Fitting a nanobody to a DUF4806 domain-containing protein

How do you grip a surface where charged and greasy side chains sit side by side? That is the problem posed by our site on a DUF4806 domain-containing protein from Clupeocephala. Its helical part mixes carboxylates, which are costly to take out of water, with nonpolar groups, and a proline-rich loop lies alongside. Every structure and every change in binding here comes from a computational model assessing predicted interfaces, and none is measured.

Here is the target: MGEMAEGRTPASGPATNQGPFPVQLPITNEEDFNEAEALLKTEAVRQKMIARLAMVGGTSSTCMIRRMLAAALTNGLACKFSWAGKAYKHSEAKLPFRDTCLQDCMFVASRQCDRKLTQQTFSDIVKNWLRYAPWRAGGLKKN

And here is the starting nanobody: EVQLVESGGGVVQPGGSLRLSCVASRITYRILDMAWYRQTPGNQRDWLATILNSGTQAYADSVKGRFTVSRDNAKNTVYLQMNSLRPEDTALYYCRDHQTGYWGQGTLVTVSS

The predicted pose of the binder on its target:
Amino acid sequence: MGEMAEGRTPASGPATNQGPFPVQLPITNEEDFNEAEALLKTEAVRQKMIARLAMVGGTSSTCMIRRMLAAALTNGLACKFSWAGKAYKHSEAKLPFRDTCLQDCMFVASRQCDRKLTQQTFSDIVKNWLRYAPWRAGGLKKN
Amino acid sequence: EVQLVESGGGVVQPGGSLRLSCVASRITYRILDMAWYRQTPGNQRDWLATILNSGTQAYADSVKGRFTVSRDNAKNTVYLQMNSLRPEDTALYYCRDHQTGYWGQGTLVTVSS
């Protein structure tokens, strides 16, 4: 889409003097997630996150969004989330991903690479990825 | 290897104040982005406040309005000013360097009547 979607992720522009990225990725635990969310309310930090996520790339929007999710969250932490915060099949309440600053950053970053991506398509991909987190490496129920 | 060193902990009555300091063990190490955490026995470390090199600050809801993080770049020091202390603020307090992920050794704060 924008400069990041021109077929390659630029390493950095010439003479960029970007400061350190203020959020360690992947986020591994709920307390570090709470810190990240608080920092992302600052527009400068939000823009750095959007740029960082847009660099992930992928061969399709689905692949790109999954790669963004994996770059941002360990699978153990992902297991604590669902999209709306309801446990699938009413087993146990989870943290809502829908209302997070991180979710917003991912959607904006995804739209830079795919201008036709709808919120519904994005949310469906994220819901699916979160639903199956327990069955991936580092999840609670692999295999 | 760089260690972070917290100081300023102690015993204080409820409603009192303390100021914690965090410095690097090597005088040539530049402290950039730094966060304060605390831990009670048997629990995980809880995030409290963060100050970025830019001056951006963020706070956990449990301490917002009572705790203030600040920095003095000339002294290469980050501070946590803790006001209106409560017994539940009793904990080991740590600073954490975002660049390395390294923790300090902690300074004990005890708030008791």
């Amino acid at each position: 889409m924008g400069e990041m979607a021109e077929g390659r992720t630029p390493a950095s522009g010439p003479a960029t003097n970007q400061g350190p990225f203020p959020v360690q990725l992947p986020i591994t635990n709920e307390e570090d997630f709470n810190e990240a969310e608080a920092l992302l309310k600052t527009e400068a930090v939000r823009q750095k996150m959007i740029a960082r996520l847009a660099m992930v790339g992928g061969t399709s929007s689905t692949c790109m969004i999954r790669r963004m999710l994996a770059a941002a969250l360990t699978n153990g932490l992902a297991c604590k989330f669902s999209w709306a915060g309801k446990a699938y099949k009413h087993s146990e309440a989870k943290l809502p991903f829908r209302d997070t600053c991180l979710q917003d950053c991912m959607f904006v970053a995804s739209r830079q690479c795919d201008r036709k991506l709808t919120q519904q398509t994005f949310s469906d991909i994220v819901k699916n990825w979160l639903r199956y987190a327990p069955w991936r490496a580092g999840g609670l129920k692999k295999n | 290897e760089v260690q972070l060193v917290e100081s300023g902990g102690g015993v204080v009555q409820p409603g009192g104040s303390l100021r914690l300091s965090c410095v690097a063990s090597r005088i040539t190490y530049r402290i950039l982005d730094m966060a304060w955490y605390r831990q009670t026995p048997g629990n995980q470390r809880d995030w409290l406040a963060t100050i970025l090199n830019s001056g951006t600050q963020a706070y956990a809801d449990s301490v917002k309005g009572r705790f203030t993080v600040s920095r003095d770049n000339a002294k290469n020091t980050v501070y946590l000013q803790m006001n209106s202390l409560r017994p539940e603020d009793t904990a080991l307090y740590y600073c954490r360097d975002h660049q390395t992920g390294y923790w300090g050794q902690g300074t004990l704060v005890t708030v008791s009547s």

We number each chain sequentially, without an antibody scheme. At the outset, the binder's Tyr37 and Arg96 engage target Asp32, while its Thr50 and His98 hydrogen-bond to target Glu35. Framework Trp47 lies against the helix, and CDR2 covers the nonpolar patch nearby. Each step makes substitutions in the best design so far, which we call the baseline.

We begin with Ala35Asp in CDR1 and Leu52Ile in CDR2. The alanine just grazes target Glu35, and the leucine rests on target Pro22 and Leu39. It would seem that the pair leaves predicted affinity far lower. No reliable pose emerges, so repulsion between the new aspartate and Glu35 is only a guess.

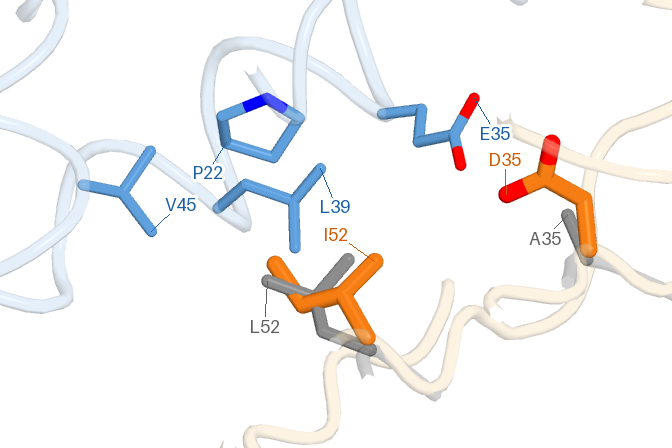
Ala35Asp and Leu52Ile laid onto the earlier pose, with old side chains gray, new ones orange, and target Pro22, Glu35, Leu39 and Val45 blue. These views use one predicted model apiece and draw its polar contacts as dashes; a bond that most other predictions lack is treated as absent in the text.

Next come Thr50Lys and Thr56Leu, both in CDR2. Thr50 hydrogen-bonds to target Glu35, and Thr56 leans on target Thr42. The computed affinity trails the baseline's by a wide margin. The binder cannot be placed with confidence; perhaps lysine, despite its complementary charge, is too long for the threonine's space.

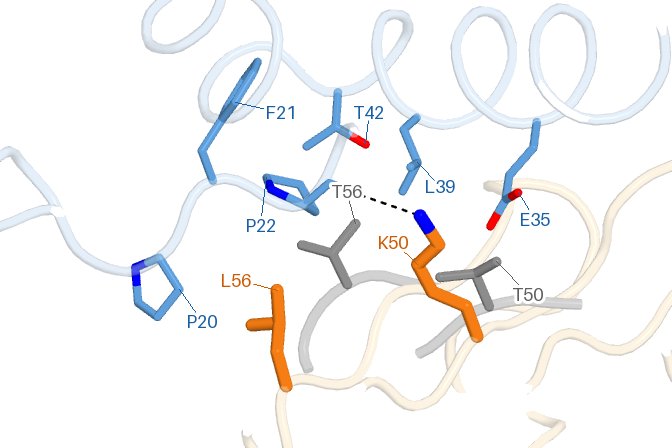
Thr50Lys and Thr56Leu near target Pro22, Glu35, Leu39 and Thr42.

Now take Leu32Met in CDR1 with Leu52Tyr. Leu32 brushes target Pro20, while Leu52 sits against target Pro22 and Leu39. Once these are introduced, the nanobody is predicted to become a much weaker binder. We have no dependable structure, though an aromatic ring might well crowd the leucine's niche.

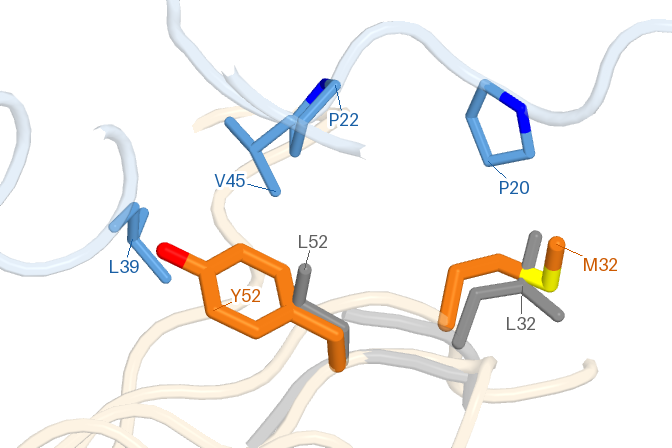
Leu32Met and Leu52Tyr laid onto the earlier pose, with target Pro20, Pro22, Leu39 and Val45.

The next step pairs Thr56Asn with Gln99Ser in CDR3. Thr56 touches target Thr42, and Gln99 has no consistent partner. Modelled binding worsens sharply. The pose is again uncertain. A more polar residue at 56 may pack poorly, but we cannot separate the two substitutions.

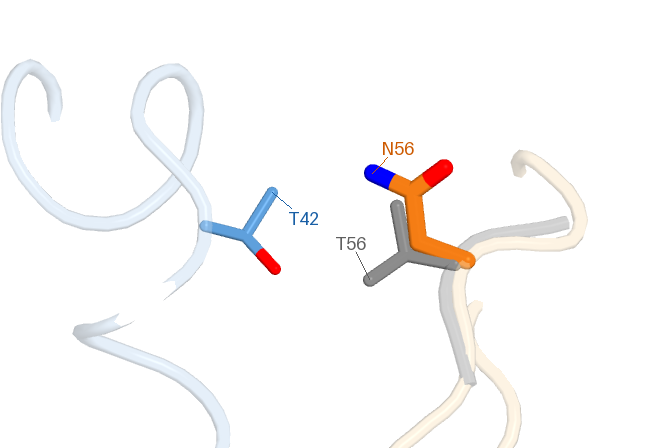
Thr56Asn laid onto the earlier pose beside target Thr42.

Then we have Thr56Ile alone, at that same contact with target Thr42. With it in place, predicted binding is stronger than for the baseline. Isoleucine keeps Thr42 and also reaches target Val45. It is branched like threonine but wholly hydrocarbon, so it probably buries more of the nonpolar patch. We carry Ile56 forward.

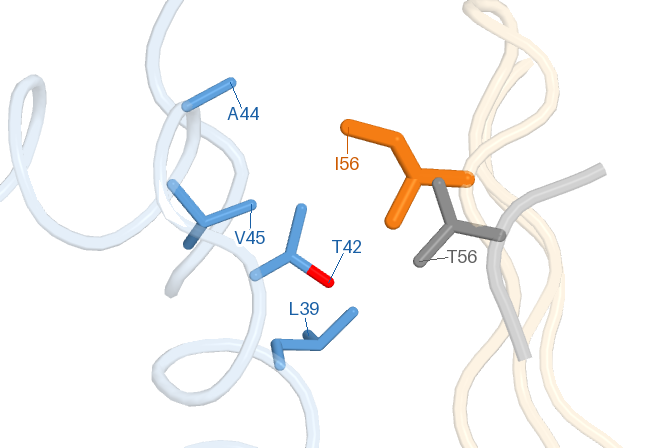
Thr56Ile among target Leu39, Thr42, Ala44 and Val45.

In CDR3, His98Leu replaces a hydrogen-bond partner of target Glu35. It would seem that this leaves computed affinity far lower. There is no trustworthy pose to inspect, but leucine cannot hydrogen-bond through its side chain, and it may cover the carboxylate while offering nothing in return.

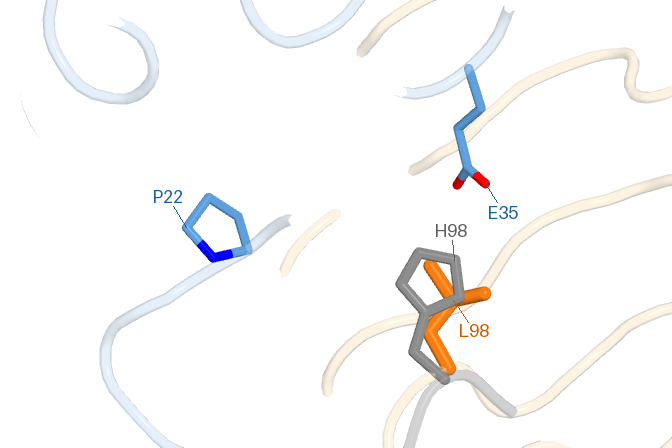
His98Leu laid onto the earlier pose, with target Pro22 and Glu35.

Now consider His98Lys with Asp33Asn in CDR1. The histidine bonds to target Glu35, and the aspartate only skims target Pro22. The predicted affinity conferred by the pair exceeds that of the baseline. Lys98 forms salt bridges with target Asp32 and Glu35, plus a backbone hydrogen bond to target Gln24. Asn33 hydrogen-bonds to the backbone of target Phe21, and binder Leu32 settles onto target Pro20. Adding a positive charge and removing a negative one should both suit an acidic site, so either may contribute. Both join the baseline.

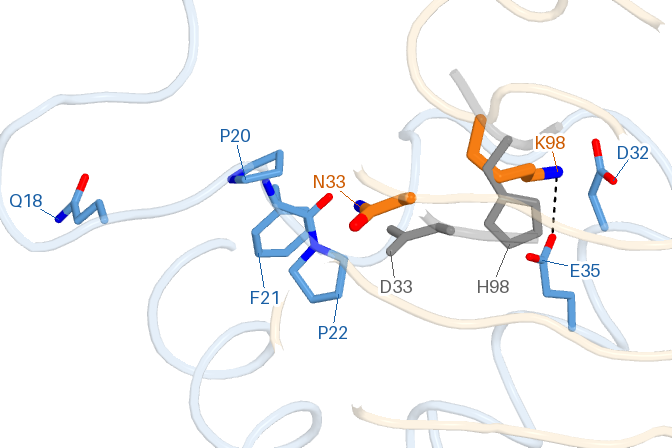
Asp33Asn and His98Lys with target Pro20, Phe21, Pro22, Asp32 and Glu35.

Next door, Gln99Thr alters a residue that now lightly touches target Pro20 and Gln24. Predicted binding holds about level. Thr99 makes a backbone hydrogen bond to Gln24, which may do little more than replace a bond to water. The baseline keeps Gln99.

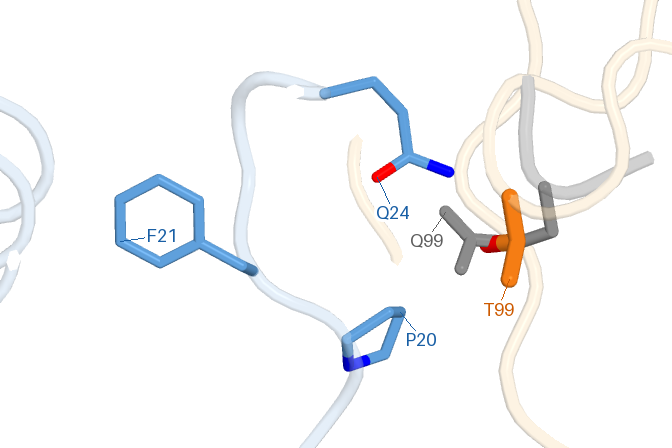
Gln99Thr beside target Pro20, Phe21 and Gln24.

Back in CDR2, Asn53Thr changes a residue that lies against target Pro20 in the baseline. Once it is introduced, we expect a weaker binder from the model. Thr53 finds no lasting contact. Elsewhere, binder Leu32 leaves Pro20, Thr50 loses the packing it now has on target Leu39, and Lys98 loses its bond to target Gln24. The asparagine may help seat the target's loop.

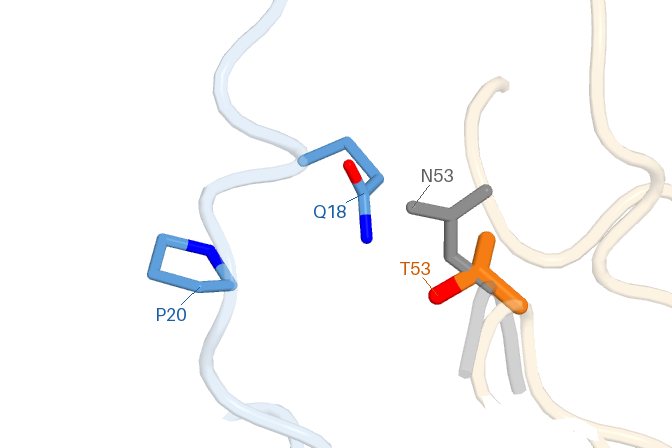
Asn53Thr near target Gln18 and Pro20.

The following step combines Asn53Thr, at that Pro20 contact, with Ser54Asp, where the serine has no regular partner. With both in place, modelled binding is weaker than for the baseline. Thr53 only grazes Pro20, Asp54 scarcely reaches target Lys48, and the same neighboring contacts disappear. Apparently a carboxylate merely near a lysine does not compensate.

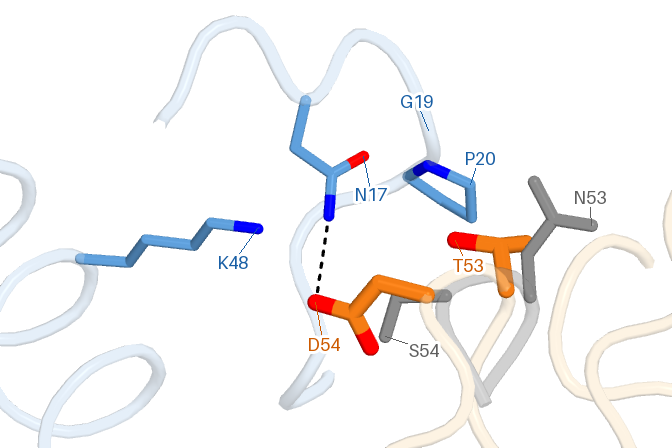
Asn53Thr and Ser54Asp with target Asn17, Gly19, Pro20 and Lys48.

In CDR1 we turn to Thr28Tyr and Asn33Ala. Thr28 has no stable contact, whereas Asn33 bonds to the backbone of target Phe21. It would seem that these leave predicted affinity lower. Neither new residue engages the target, and binder Thr50 slips off target Leu39. The missing amide is the likelier cause, although this step does not isolate it.

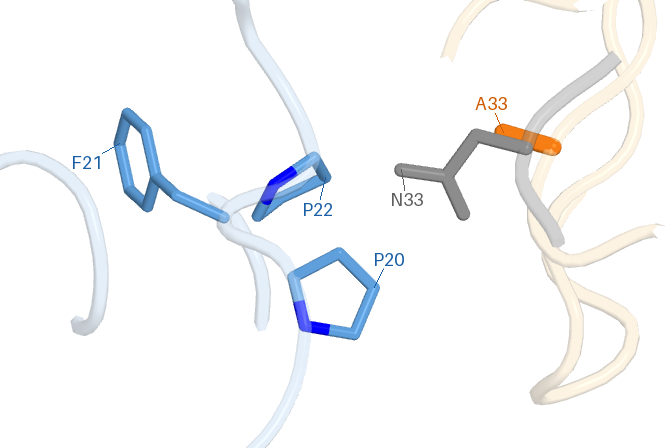
Asn33Ala beside target Pro20, Phe21 and Pro22.

What about Thr28Ile by itself, at that unengaged position? Its computed affinity roughly equals the baseline's. Isoleucine makes no persistent contact either, so its extra hydrocarbon presumably has nothing to work on. Thr28 stays.

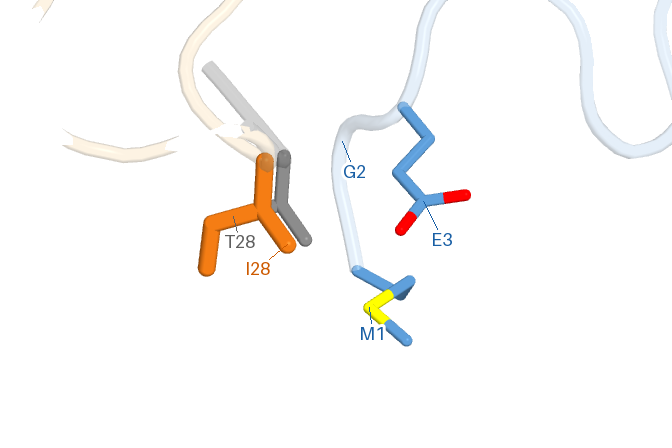
Thr28Ile, with the old binder laid onto the new pose, and target Met1, Gly2 and Glu3.

Thr50Val exchanges a hydroxyl for a methyl in a residue that hydrogen-bonds to target Glu35 and nestles against both it and Leu39. Predicted binding worsens greatly. Valine retains the packing but loses the hydrogen bond. Binder Tyr37, Leu32 and Lys98 also let go of target Asp32, Pro20 and Gln24, respectively. Since the shape hardly changes, we can infer that the hydroxyl matters, probably by satisfying a partly buried carboxylate.

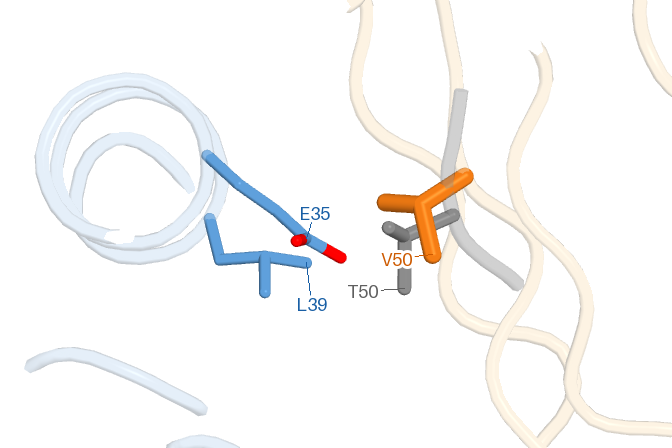
Thr50Val against target Glu35 and Leu39.

Now we take Tyr29Arg and Ala35Lys in CDR1. The tyrosine has no steady partner, and the alanine just meets target Glu35. Once they are introduced, the design becomes a weaker binder in the prediction. Arg29 stays unengaged, while Lys35 forms salt bridges with target Asp32 and Glu35. But the pose shifts: binder Tyr37 and Arg96 lose their bonds to Asp32, and Thr50 loses target Leu39. The new salt bridges seem to come at the expense of existing interactions.

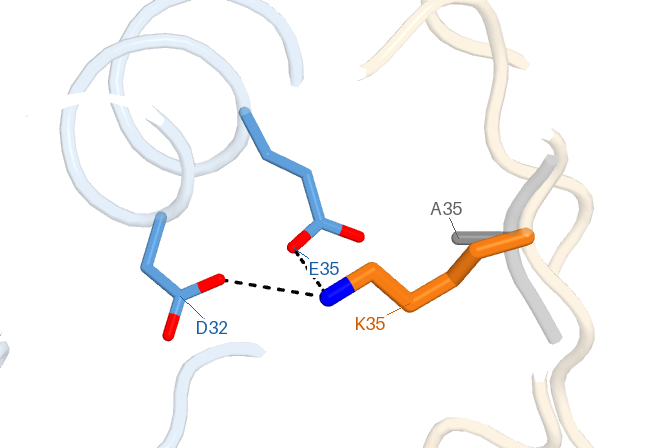
Ala35Lys with target Asp32 and Glu35.

In CDR2, Thr50Ile comes with Tyr59His. Thr50 offers its hydroxyl to target Glu35, and Tyr59 brushes target Ala38. With these in place, computed binding is weaker than for the baseline. His59 still only brushes Ala38, and Ile50, like valine, lies on Glu35 and Leu39 without the hydrogen bond. Binder Trp47 gains a hydrogen bond to Glu35, which may be why the loss is smaller than with valine.

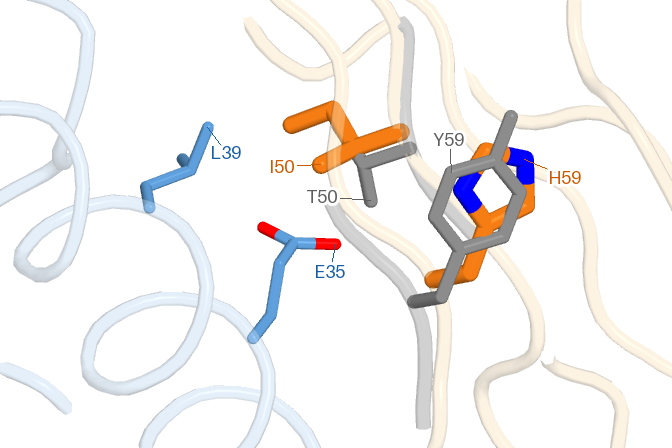
Thr50Ile and Tyr59His with target Glu35 and Leu39.

Asn33Val, on its own, replaces the amide that bonds to the backbone of target Phe21. It would seem to leave modelled affinity lower. Valine rests on target Pro22 instead, while binder Tyr37 and Arg96 lose their bonds to target Asp32, and Lys98 its bond to Gln24. As with alanine, this suggests that a polar link to the loop helps hold the interface in register.

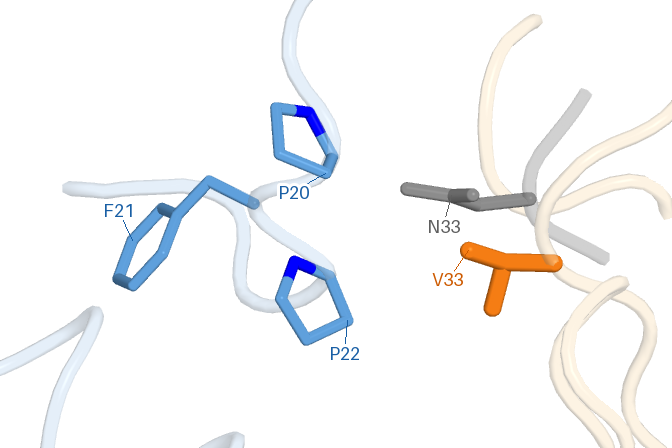
Asn33Val beside target Pro20, Phe21 and Pro22.

Next are Tyr29His and, in CDR2, Ala58Trp. Tyr29 has no sustained contact, and Ala58 tucks against target Ala38 and Leu39. The predicted affinity falls far behind the baseline's. His29 remains unengaged, and Trp58 meets target Pro22 and Leu39 in a different pose altogether. Most likely the indole cannot fit where a methyl group sits.

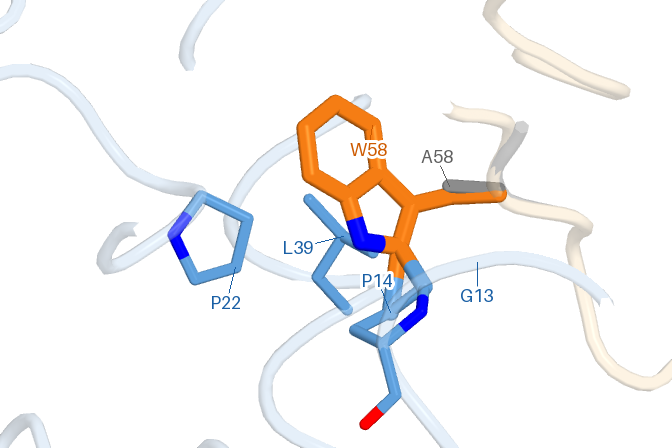
Ala58Trp, with the old binder laid onto the new pose, and target Gly13, Pro14, Pro22 and Leu39.

Then come Thr28Pro and Ala35Leu, one at an unengaged position and the other at the fringe of target Glu35. Computed binding worsens. Pro28 finds no partner. Leu35 presses on Glu35, and binder Lys98 gains a bond to the backbone of target Pro22, but binder Leu32, Tyr37 and Thr50 lose target Pro20, Asp32 and Leu39, respectively. Bulk at 35 may disturb the fit, though proline could also reshape CDR1.

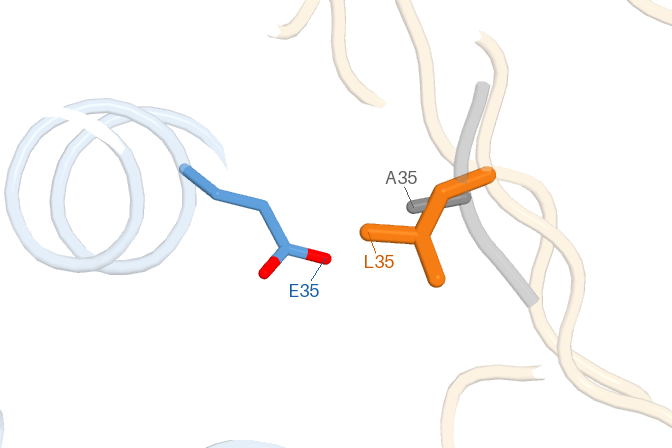
Ala35Leu beside target Glu35.

Our best design, then, carries Asp33Asn, Thr56Ile and His98Lys. It is predicted to bind far better than the starting nanobody, and its interface is modelled with confidence.

Here is its sequence: EVQLVESGGGVVQPGGSLRLSCVASRITYRILNMAWYRQTPGNQRDWLATILNSGIQAYADSVKGRFTVSRDNAKNTVYLQMNSLRPEDTALYYCRDKQTGYWGQGTLVTVSS

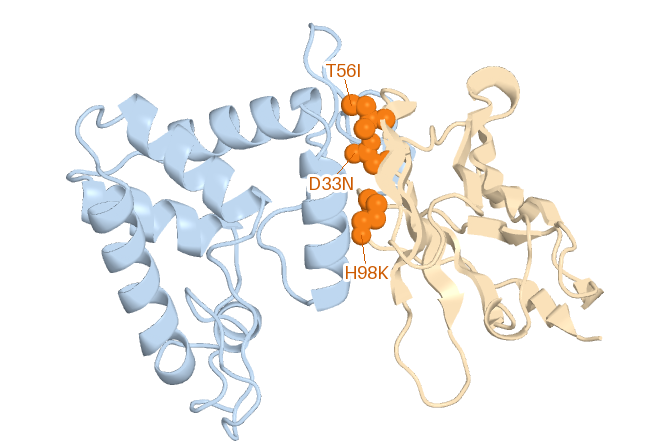
The whole final complex, with the target pale blue, the binder pale orange, and the side chains of Asn33, Ile56 and Lys98 as orange spheres.

So what does this target want? At its acidic center, Asp32 and Glu35, the predictions favor well-placed positive charges and hydrogen-bond donors: the binder's Arg96, Lys98, Tyr37 and the hydroxyl of Thr50. Around that center they favor fitted nonpolar packing, with binder Trp47 along the helix, Leu52 and a small Ala58 against target Leu39, and Ile56 reaching target Val45. Along the target's loop, they favor a neutral amide at binder position 33 for the Phe21 backbone, with binder Leu32 and Asn53 against Pro20. Tyr37, Trp47 and Arg96 are never varied, so their roles rest on the modelled contacts alone.

The predictions argue against trading the binder's polar residues at 33, 50 or 98 for hydrocarbon, and against threonine at 53. More tentatively, since the evidence comes from paired substitutions, they argue against enlarging Ala35 or Ala58, or reshaping Leu52. And they favor preserving the existing network over adding a contact, even a salt bridge, that pushes it out of place.